The binder covered a surface of the target where a strand face, bearing a tryptophan and several lysines, met a helical stretch with two tyrosines. The target was a virulence factor domain-containing protein from an unclassified Chloroflexota bacterium, possibly just one domain of it. All structures and binding outcomes here were computed, and none was measured.

Target sequence: MATLSIIWWRDIPAQVVAKDGRRSSKVVLHPRFQVAIDKAANRAGRREYNAYIAEWRKTQRPCGDDLETEVRTEAERLETEYTKHHLAELIQSGGVAGGPALPPATTSEISAT

Starting binder: DNEEEEEEAKRMVKRALNEVRKYSKEALSEFKKIVENIEERFLFNDGDVDLFMFVFSVIFRKFIKRVKKKLKKKKQ

Predicted complex (target, then binder):
Amino acid sequence: MATLSIIWWRDIPAQVVAKDGRRSSKVVLHPRFQVAIDKAANRAGRREYNAYIAEWRKTQRPCGDDLETEVRTEAERLETEYTKHHLAELIQSGGVAGGPALPPATTSEISAT
Amino acid sequence: DNEEEEEEAKRMVKRALNEVRKYSKEALSEFKKIVENIEERFLFNDGDVDLFMFVFSVIFRKFIKRVKKKLKKKKQ
């Protein structure tokens, strides 16, 4: 059975993958998604490699056999749902959907040890 | 076939290590520790090769960009 996966950093999507045995199709989302992930990681204080790596995750569901159409359709859905405004909200919450706005990342984190 | 994906992941890591080696011993040593962390996180228990390969590629690009910026500062 074919499966469709979304790769996320916290609640920000980055890639769609569909697989059926040895066949696969992948779509990396518009660059604004990785920009948003980088900004969210900075906002959350999760820029250090170990902390950043730990937030990546994958979700999965069954899909149809036309893998290229499956990834394209899901990528279009994600591109539509995650508007510039929606990504800006996710950045402010450090990538947590529905989470509270976090204080801006500043050099004060270094000073406040 | 899981075996073919695992081999592709191994080739990806080998190519990345060879590229980082060209910059310095310090860069290679640092990158190896990062690779171990990614492997422990995504390959050991639940072996998710797709997630591993994607995260590895993102981290590799970030790491190379940082190393290149350090080299530009040395030229200044």

The binder had three helices, of which the second and third supplied most contacts. Each round mutated the incumbent, the best design so far, and was compared with it.

Round 1 introduced I38K/D50N/F54I. I38 had rested on target I53, D50 had formed salt bridges with target K19 and K58, and F54 had covered target I7, A14, Q15 and W56. The variant was far inferior by the score and could not be placed reliably. Disturbing two hydrophobic contacts together may have been responsible.

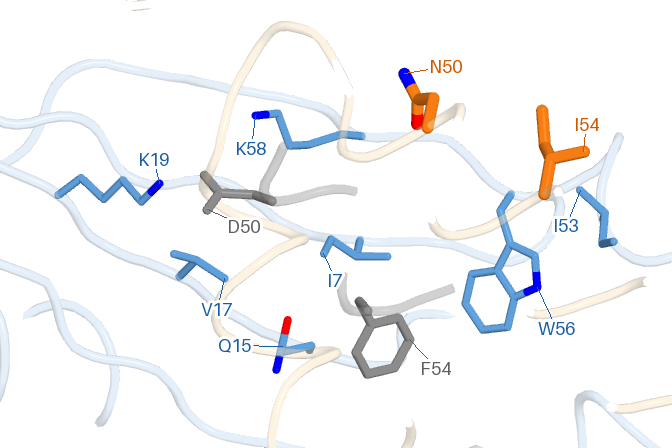
D50N and F54I, overlaid on the earlier pose near target I7, K19 and W56, with old side chains gray, new ones orange and target residues blue. Only one of the repeated predictions is pictured each time, with dashes for its possible hydrogen bonds; the text counts only contacts that most of the models share.

In round 2, D48E/L51A/K62A/F63I altered contacts with target K58 (D48), I7 and R57 (L51), D38 and Y52 (K62), and Y49 (F63). The score judged it far inferior. I63 kept its partner, but the others only grazed the target, suggesting that lost packing and salt bridges both mattered.

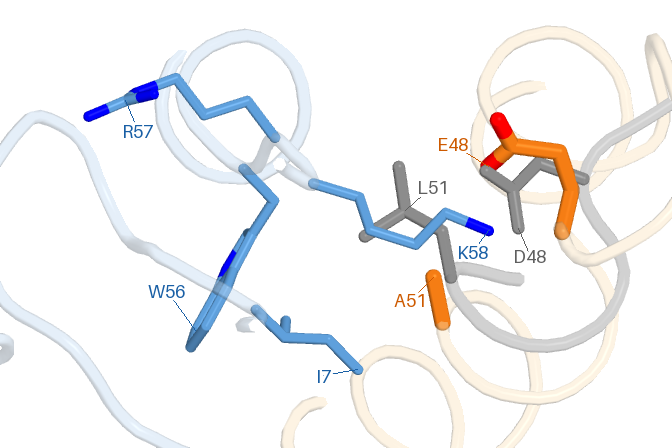
L51A and D48E beside target I7, R57 and K58.

Round 3, E5A/D48G/D50E/F54Q, changed F54 and the three acids paired with target K19 and K58. It proved far inferior. A5 and G48 lost contact, while E50 bridged both lysines. Q54 hydrogen-bonded to target Q15 but left A14, probably a poor exchange for a broad aromatic face.

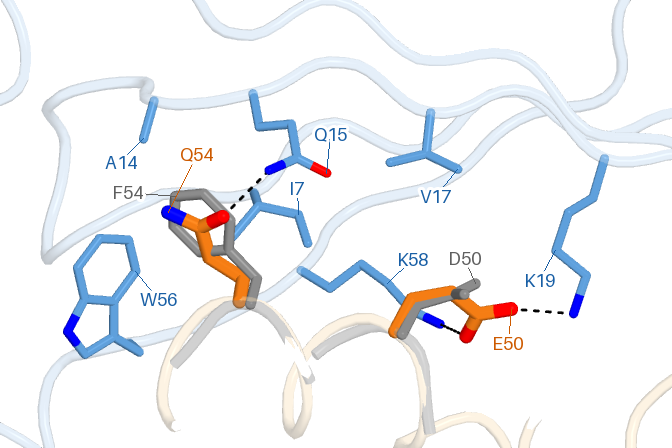
F54Q and D50E near target Q15, K19, W56 and K58.

E30Q/I38N/D50K followed in round 4. E30 had brushed target Y49, I38 had met target I53, and D50 had bridged the lysines. By the score this was far inferior, and no dependable pose emerged. K50 may have been repelled by those lysines, and N38 offered little hydrophobic surface.

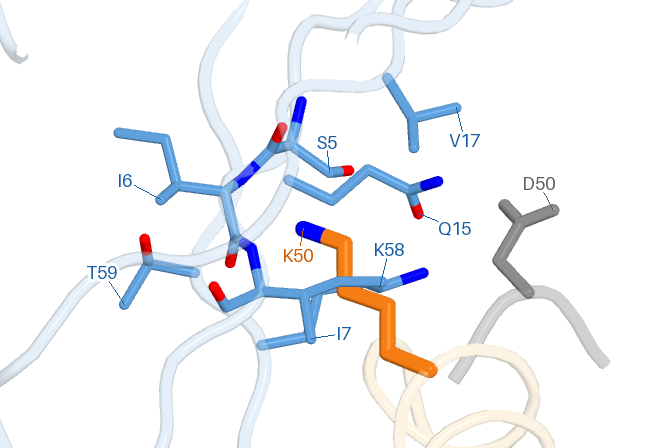
D50K, overlaid on the earlier pose, near target V17 and K58.

Round 5 tested E5F/F54M/K62N, replacing E5's bridge to target K19, the F54 ring, and K62's contacts with target D38 and Y52. The result was far inferior. F5 lay against target K19 and S24, M54 missed target A14, and N62 scarcely reached D38. The new packing apparently could not offset these losses.

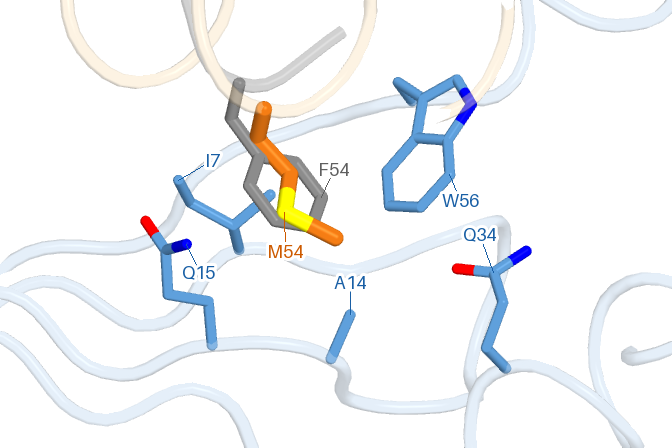
F54M among target I7, A14, Q15 and W56.

In round 6, E4L/L51M/K62Q replaced residues touching target R22, I7 and R57, and D38 and Y52, respectively. It was inferior by the score. L4 lost contact, although M51 added target W56 and K58, and Q62 hydrogen-bonded to both former partners. Neutral contacts perhaps compensated poorly for salt bridges.

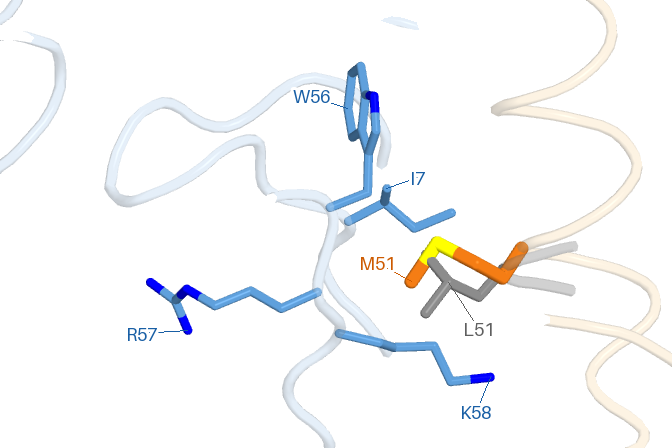
L51M beside target I7, W56, R57 and K58.

Round 7 combined E4D/I34M/F42D/F54M. Besides E4's bridge to target R22 and the F54 ring, it altered I34, on target Y49, and F42, on target I53 and W56. The score rated it far inferior. D4 and M34 kept their partners, but D42 disengaged and M54 again missed target A14. Removing both rings around W56 plausibly contributed.

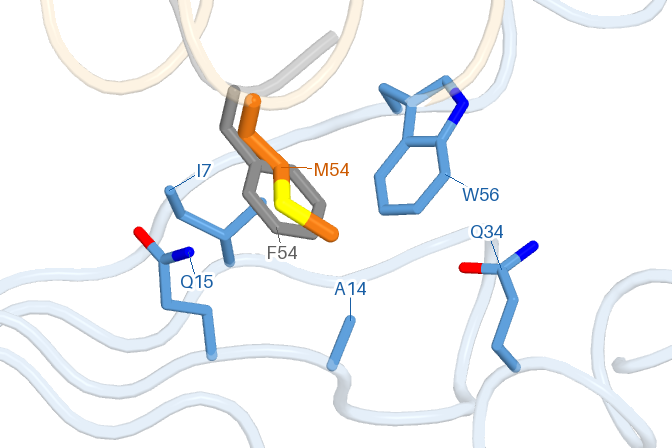
F54M near target A14 and W56.

F42Y/D48N/L51M, in round 8, changed three neighbours of the target stretch from I53 to K58. The variant was inferior. Y42 traded packing for a hydrogen bond to the target I53 backbone, N48 reduced the K58 salt bridge to a hydrogen bond, and M51 spread out as before. Either trade could explain the decline.

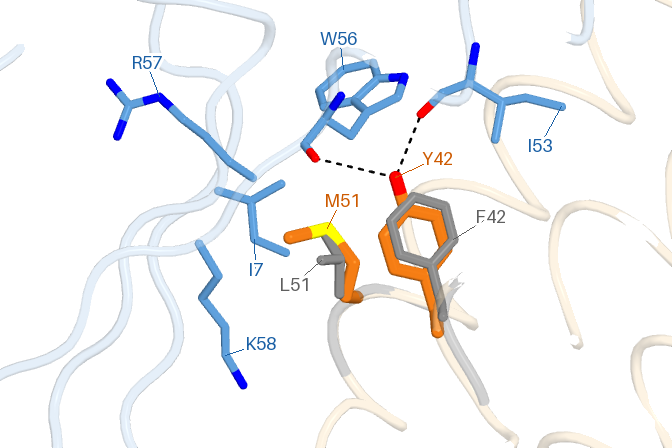
L51M and F42Y near target I7, I53 and W56.

Round 9 made N37Y/I59V/R66E. N37 had skimmed target N50 and I53, I59 had sat among target Y49, Y52 and I53, and R66 had leaned on Y49. This design was superior by the score and became the incumbent. Y37 packed against N50 and I53, V59 retained all three partners, and E66 added a hydrogen bond to Y49, though D50 lost its bridge to target K58. Fuller coverage of the target helix probably helped, but no mutation was isolated.

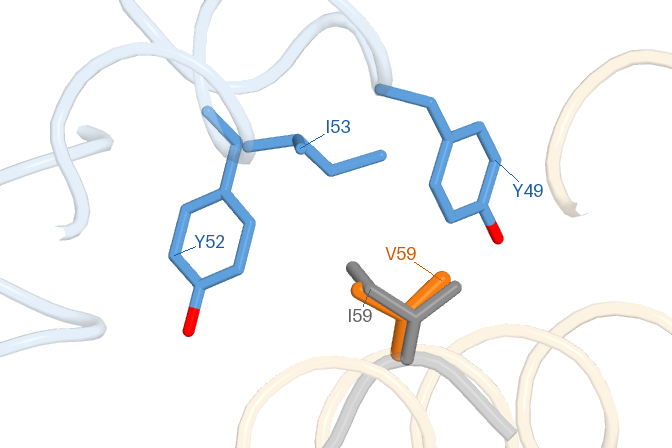
I59V among target Y49, Y52 and I53.

Round 10 applied E30Q/D48E/V55K, where E30 had grazed target Y49, D48 had paired with target K58, and V55 had touched target W56. The outcome was far inferior, without a reliable pose. Burying a lysine against the tryptophan was a likely cause.

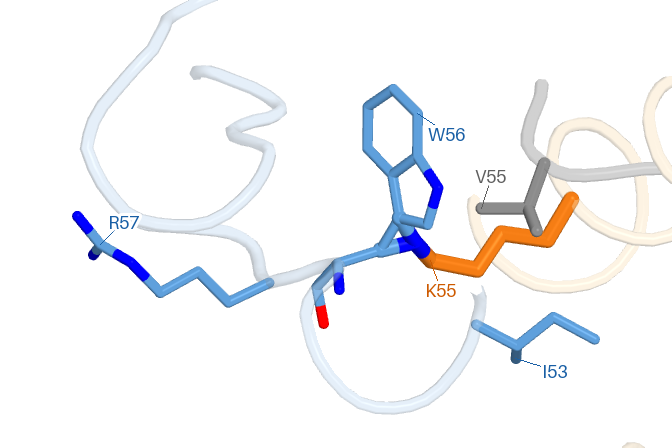
V55K beside target I53, W56 and R57.

In round 11, D1E/I34L/Y37D/V58A changed residues lying on target R22, Y49, N50 and I53, and Y52, respectively. It scored as far inferior. L34 held its contact, E1 and D37 barely reached theirs, A58 shifted to target W56, and K62 lost target D38. Smaller side chains at 37 and 58 presumably loosened the fit.

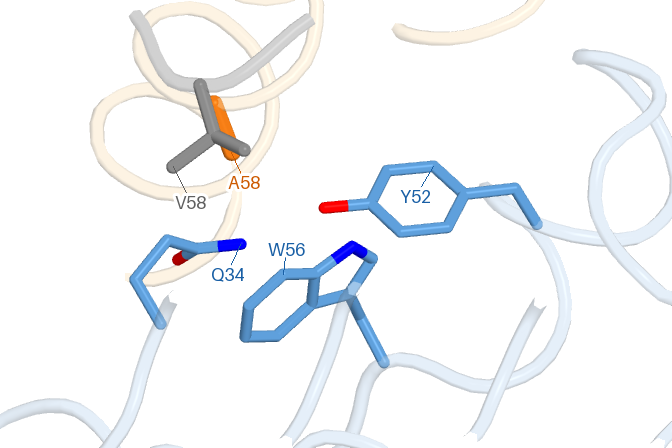
V58A near target Q34, Y52 and W56.

Round 12 introduced D1S/E30K/D46R/K74A. D1 had touched target R22 and E30 had brushed target Y49, while D46 and K74 had no stable partners. The score found it superior, and all four mutations were carried forward. K30 now packed on Y49, and the other three made no lasting contact. Lysine's long aliphatic stem may have suited the ring, although effects away from the interface could not be excluded.

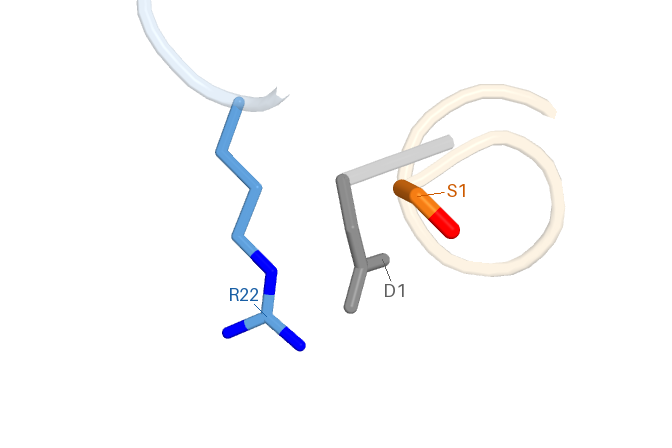
D1S beside target R22.

F42I/D50M/F54Y/V58L, in round 13, altered contacts with target I53 and W56 (F42), K19 (D50), the patch from I7 to W56 (F54), and Y52 (V58). It was level with the incumbent, which stayed. I42 disengaged and M50 moved to target S5 and V17. Y54 preserved all four partners, and L58 added target Q34 and W56. Gains may have balanced losses, and neither F42 nor an acid at 50 seemed indispensable.

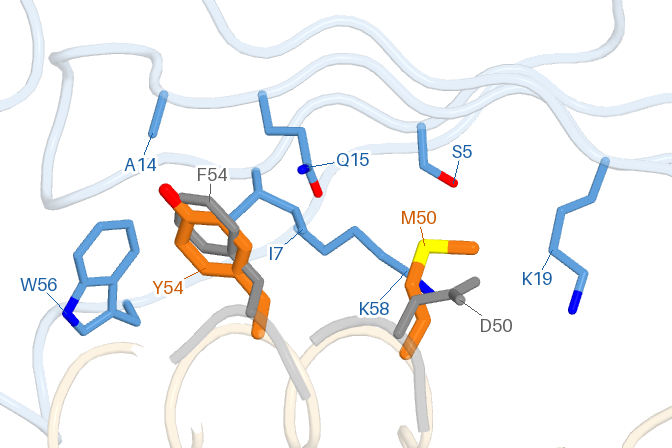
F54Y and D50M near target S5, I7, K19 and W56.

Round 14 tried E7K/L17I/E40Y/R46A at binder positions without steady target contacts. The score was essentially unchanged and the incumbent remained. The replacements also stayed clear of the target, which probably explained the indifference.

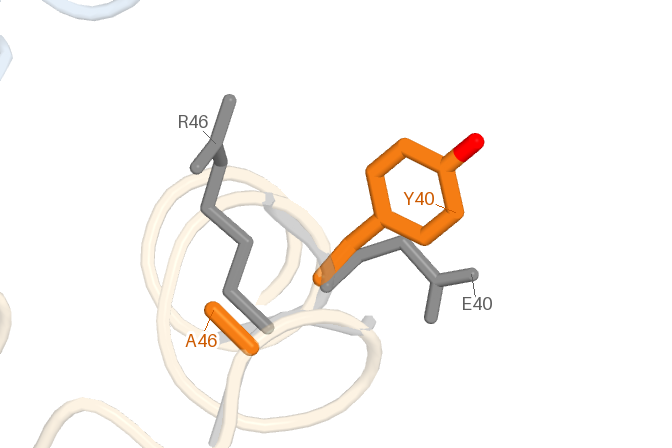
R46A and E40Y, with no target residue near enough to draw.

Round 15, I34R/F42W/D50E/L51F, lengthened side chains on target Y49, I53 and W56, K19, and I7 and R57, respectively. It was far inferior by the score. R34 hydrogen-bonded to Y49 and F51 added W56 and target K58, but W42 lost W56, E50 lost its salt bridge, and K30 left Y49. The added bulk may have displaced neighbouring contacts.

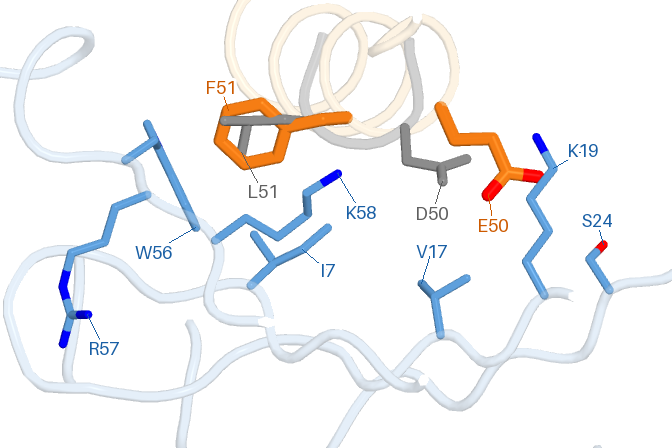
L51F and D50E near target I7, K19 and W56.

In round 16, I34Y/D50Q/V55M/V59I changed I34 and V59 on the target helix around Y49, D50 at target K19, and V55 on target W56. A far inferior score followed. Y34 and I59 kept their partners, Q50 hydrogen-bonded to target K58, and M55 added target I53. However, K30, L51 and F54 each lost a contact, suggesting crowding.

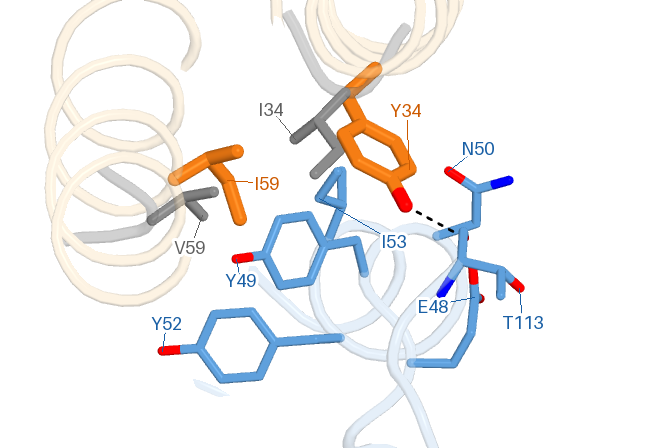
V59I and I34Y around target Y49, Y52 and I53.

Round 17 examined Y37H/R41K/L51F/K62Y. Y37 had covered target N50 and I53, R41 had hydrogen-bonded to the target A54 backbone, L51 had met target I7 and R57, and K62 had bridged to target D38. The variant was inferior. H37 held on and F51 spread further, but K41 lost the hydrogen bond. Y62 turned to target R47 and Y49, while E66 left Y49. The forfeited polar contacts probably contributed.

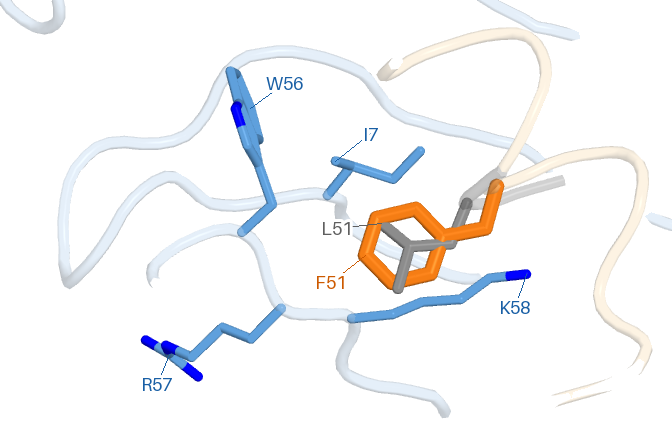
L51F beside target I7, W56, R57 and K58.

Round 18 made E39V/D50E/E66R. E39 had lacked a partner, D50 had paired with target K19, and E66 had hydrogen-bonded to target Y49. The score was comparable, so the incumbent stood. V39 remained free, E50 switched to target K58 and V17, and R66 kept only its packing on Y49. Both contacting positions therefore appeared tolerant.

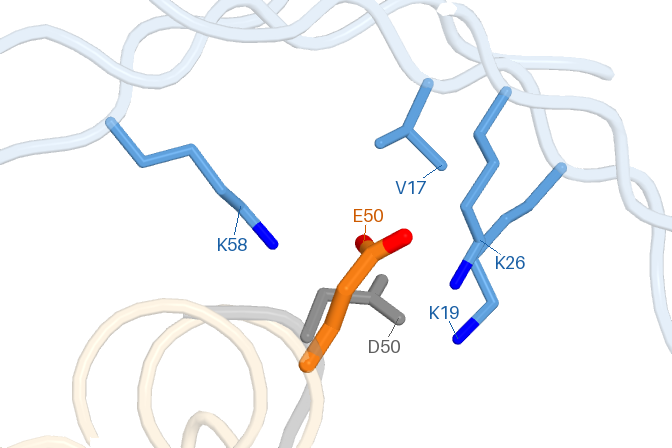
D50E among target V17, K19, K26 and K58.

The best design overall came from round 12 and carried D1S/E30K/N37Y/D46R/I59V/R66E/K74A. It was superior to the start by the score, with a confidently predicted interface.

Final binder: SNEEEEEEAKRMVKRALNEVRKYSKEALSKFKKIVEYIEERFLFNRGDVDLFMFVFSVVFRKFIKEVKKKLKKAKQ

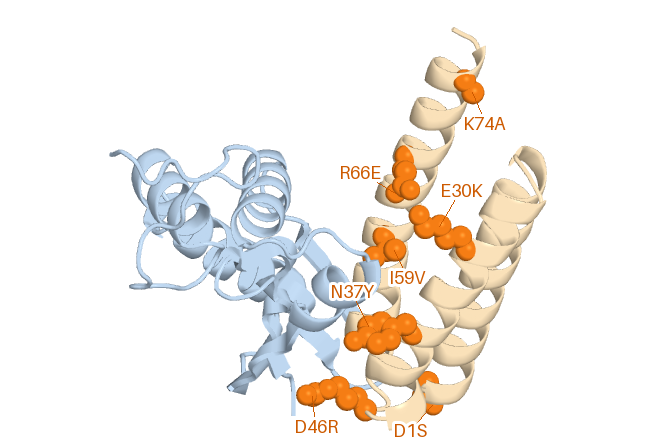
The final complex, with the target pale blue, the binder pale orange and side chains differing from the start as orange spheres.

The predictions favored a closely fitted hydrophobic centre, although every inference rested on grouped mutations. Binder position 54 called for an aromatic ring, phenylalanine or tyrosine, over target I7, A14, Q15 and W56. Around it, the preferred binder residues were I34, I38, L51 and V55, with valine or leucine at 58 and valine or isoleucine at 59. Covering target Y49, N50 and I53 with binder Y37 and K30 accompanied the improvements. At the rim, the predictions favored keeping binder D48 against target K58 and binder K62 against target D38, whereas binder positions 50 and 66 allowed some variety. They argued against charged or polar replacements at binder positions 38 and 55, loss of the ring at 54, alanine at 51 or 58, and extra bulk at 34, 51 or 55, even where it added contacts.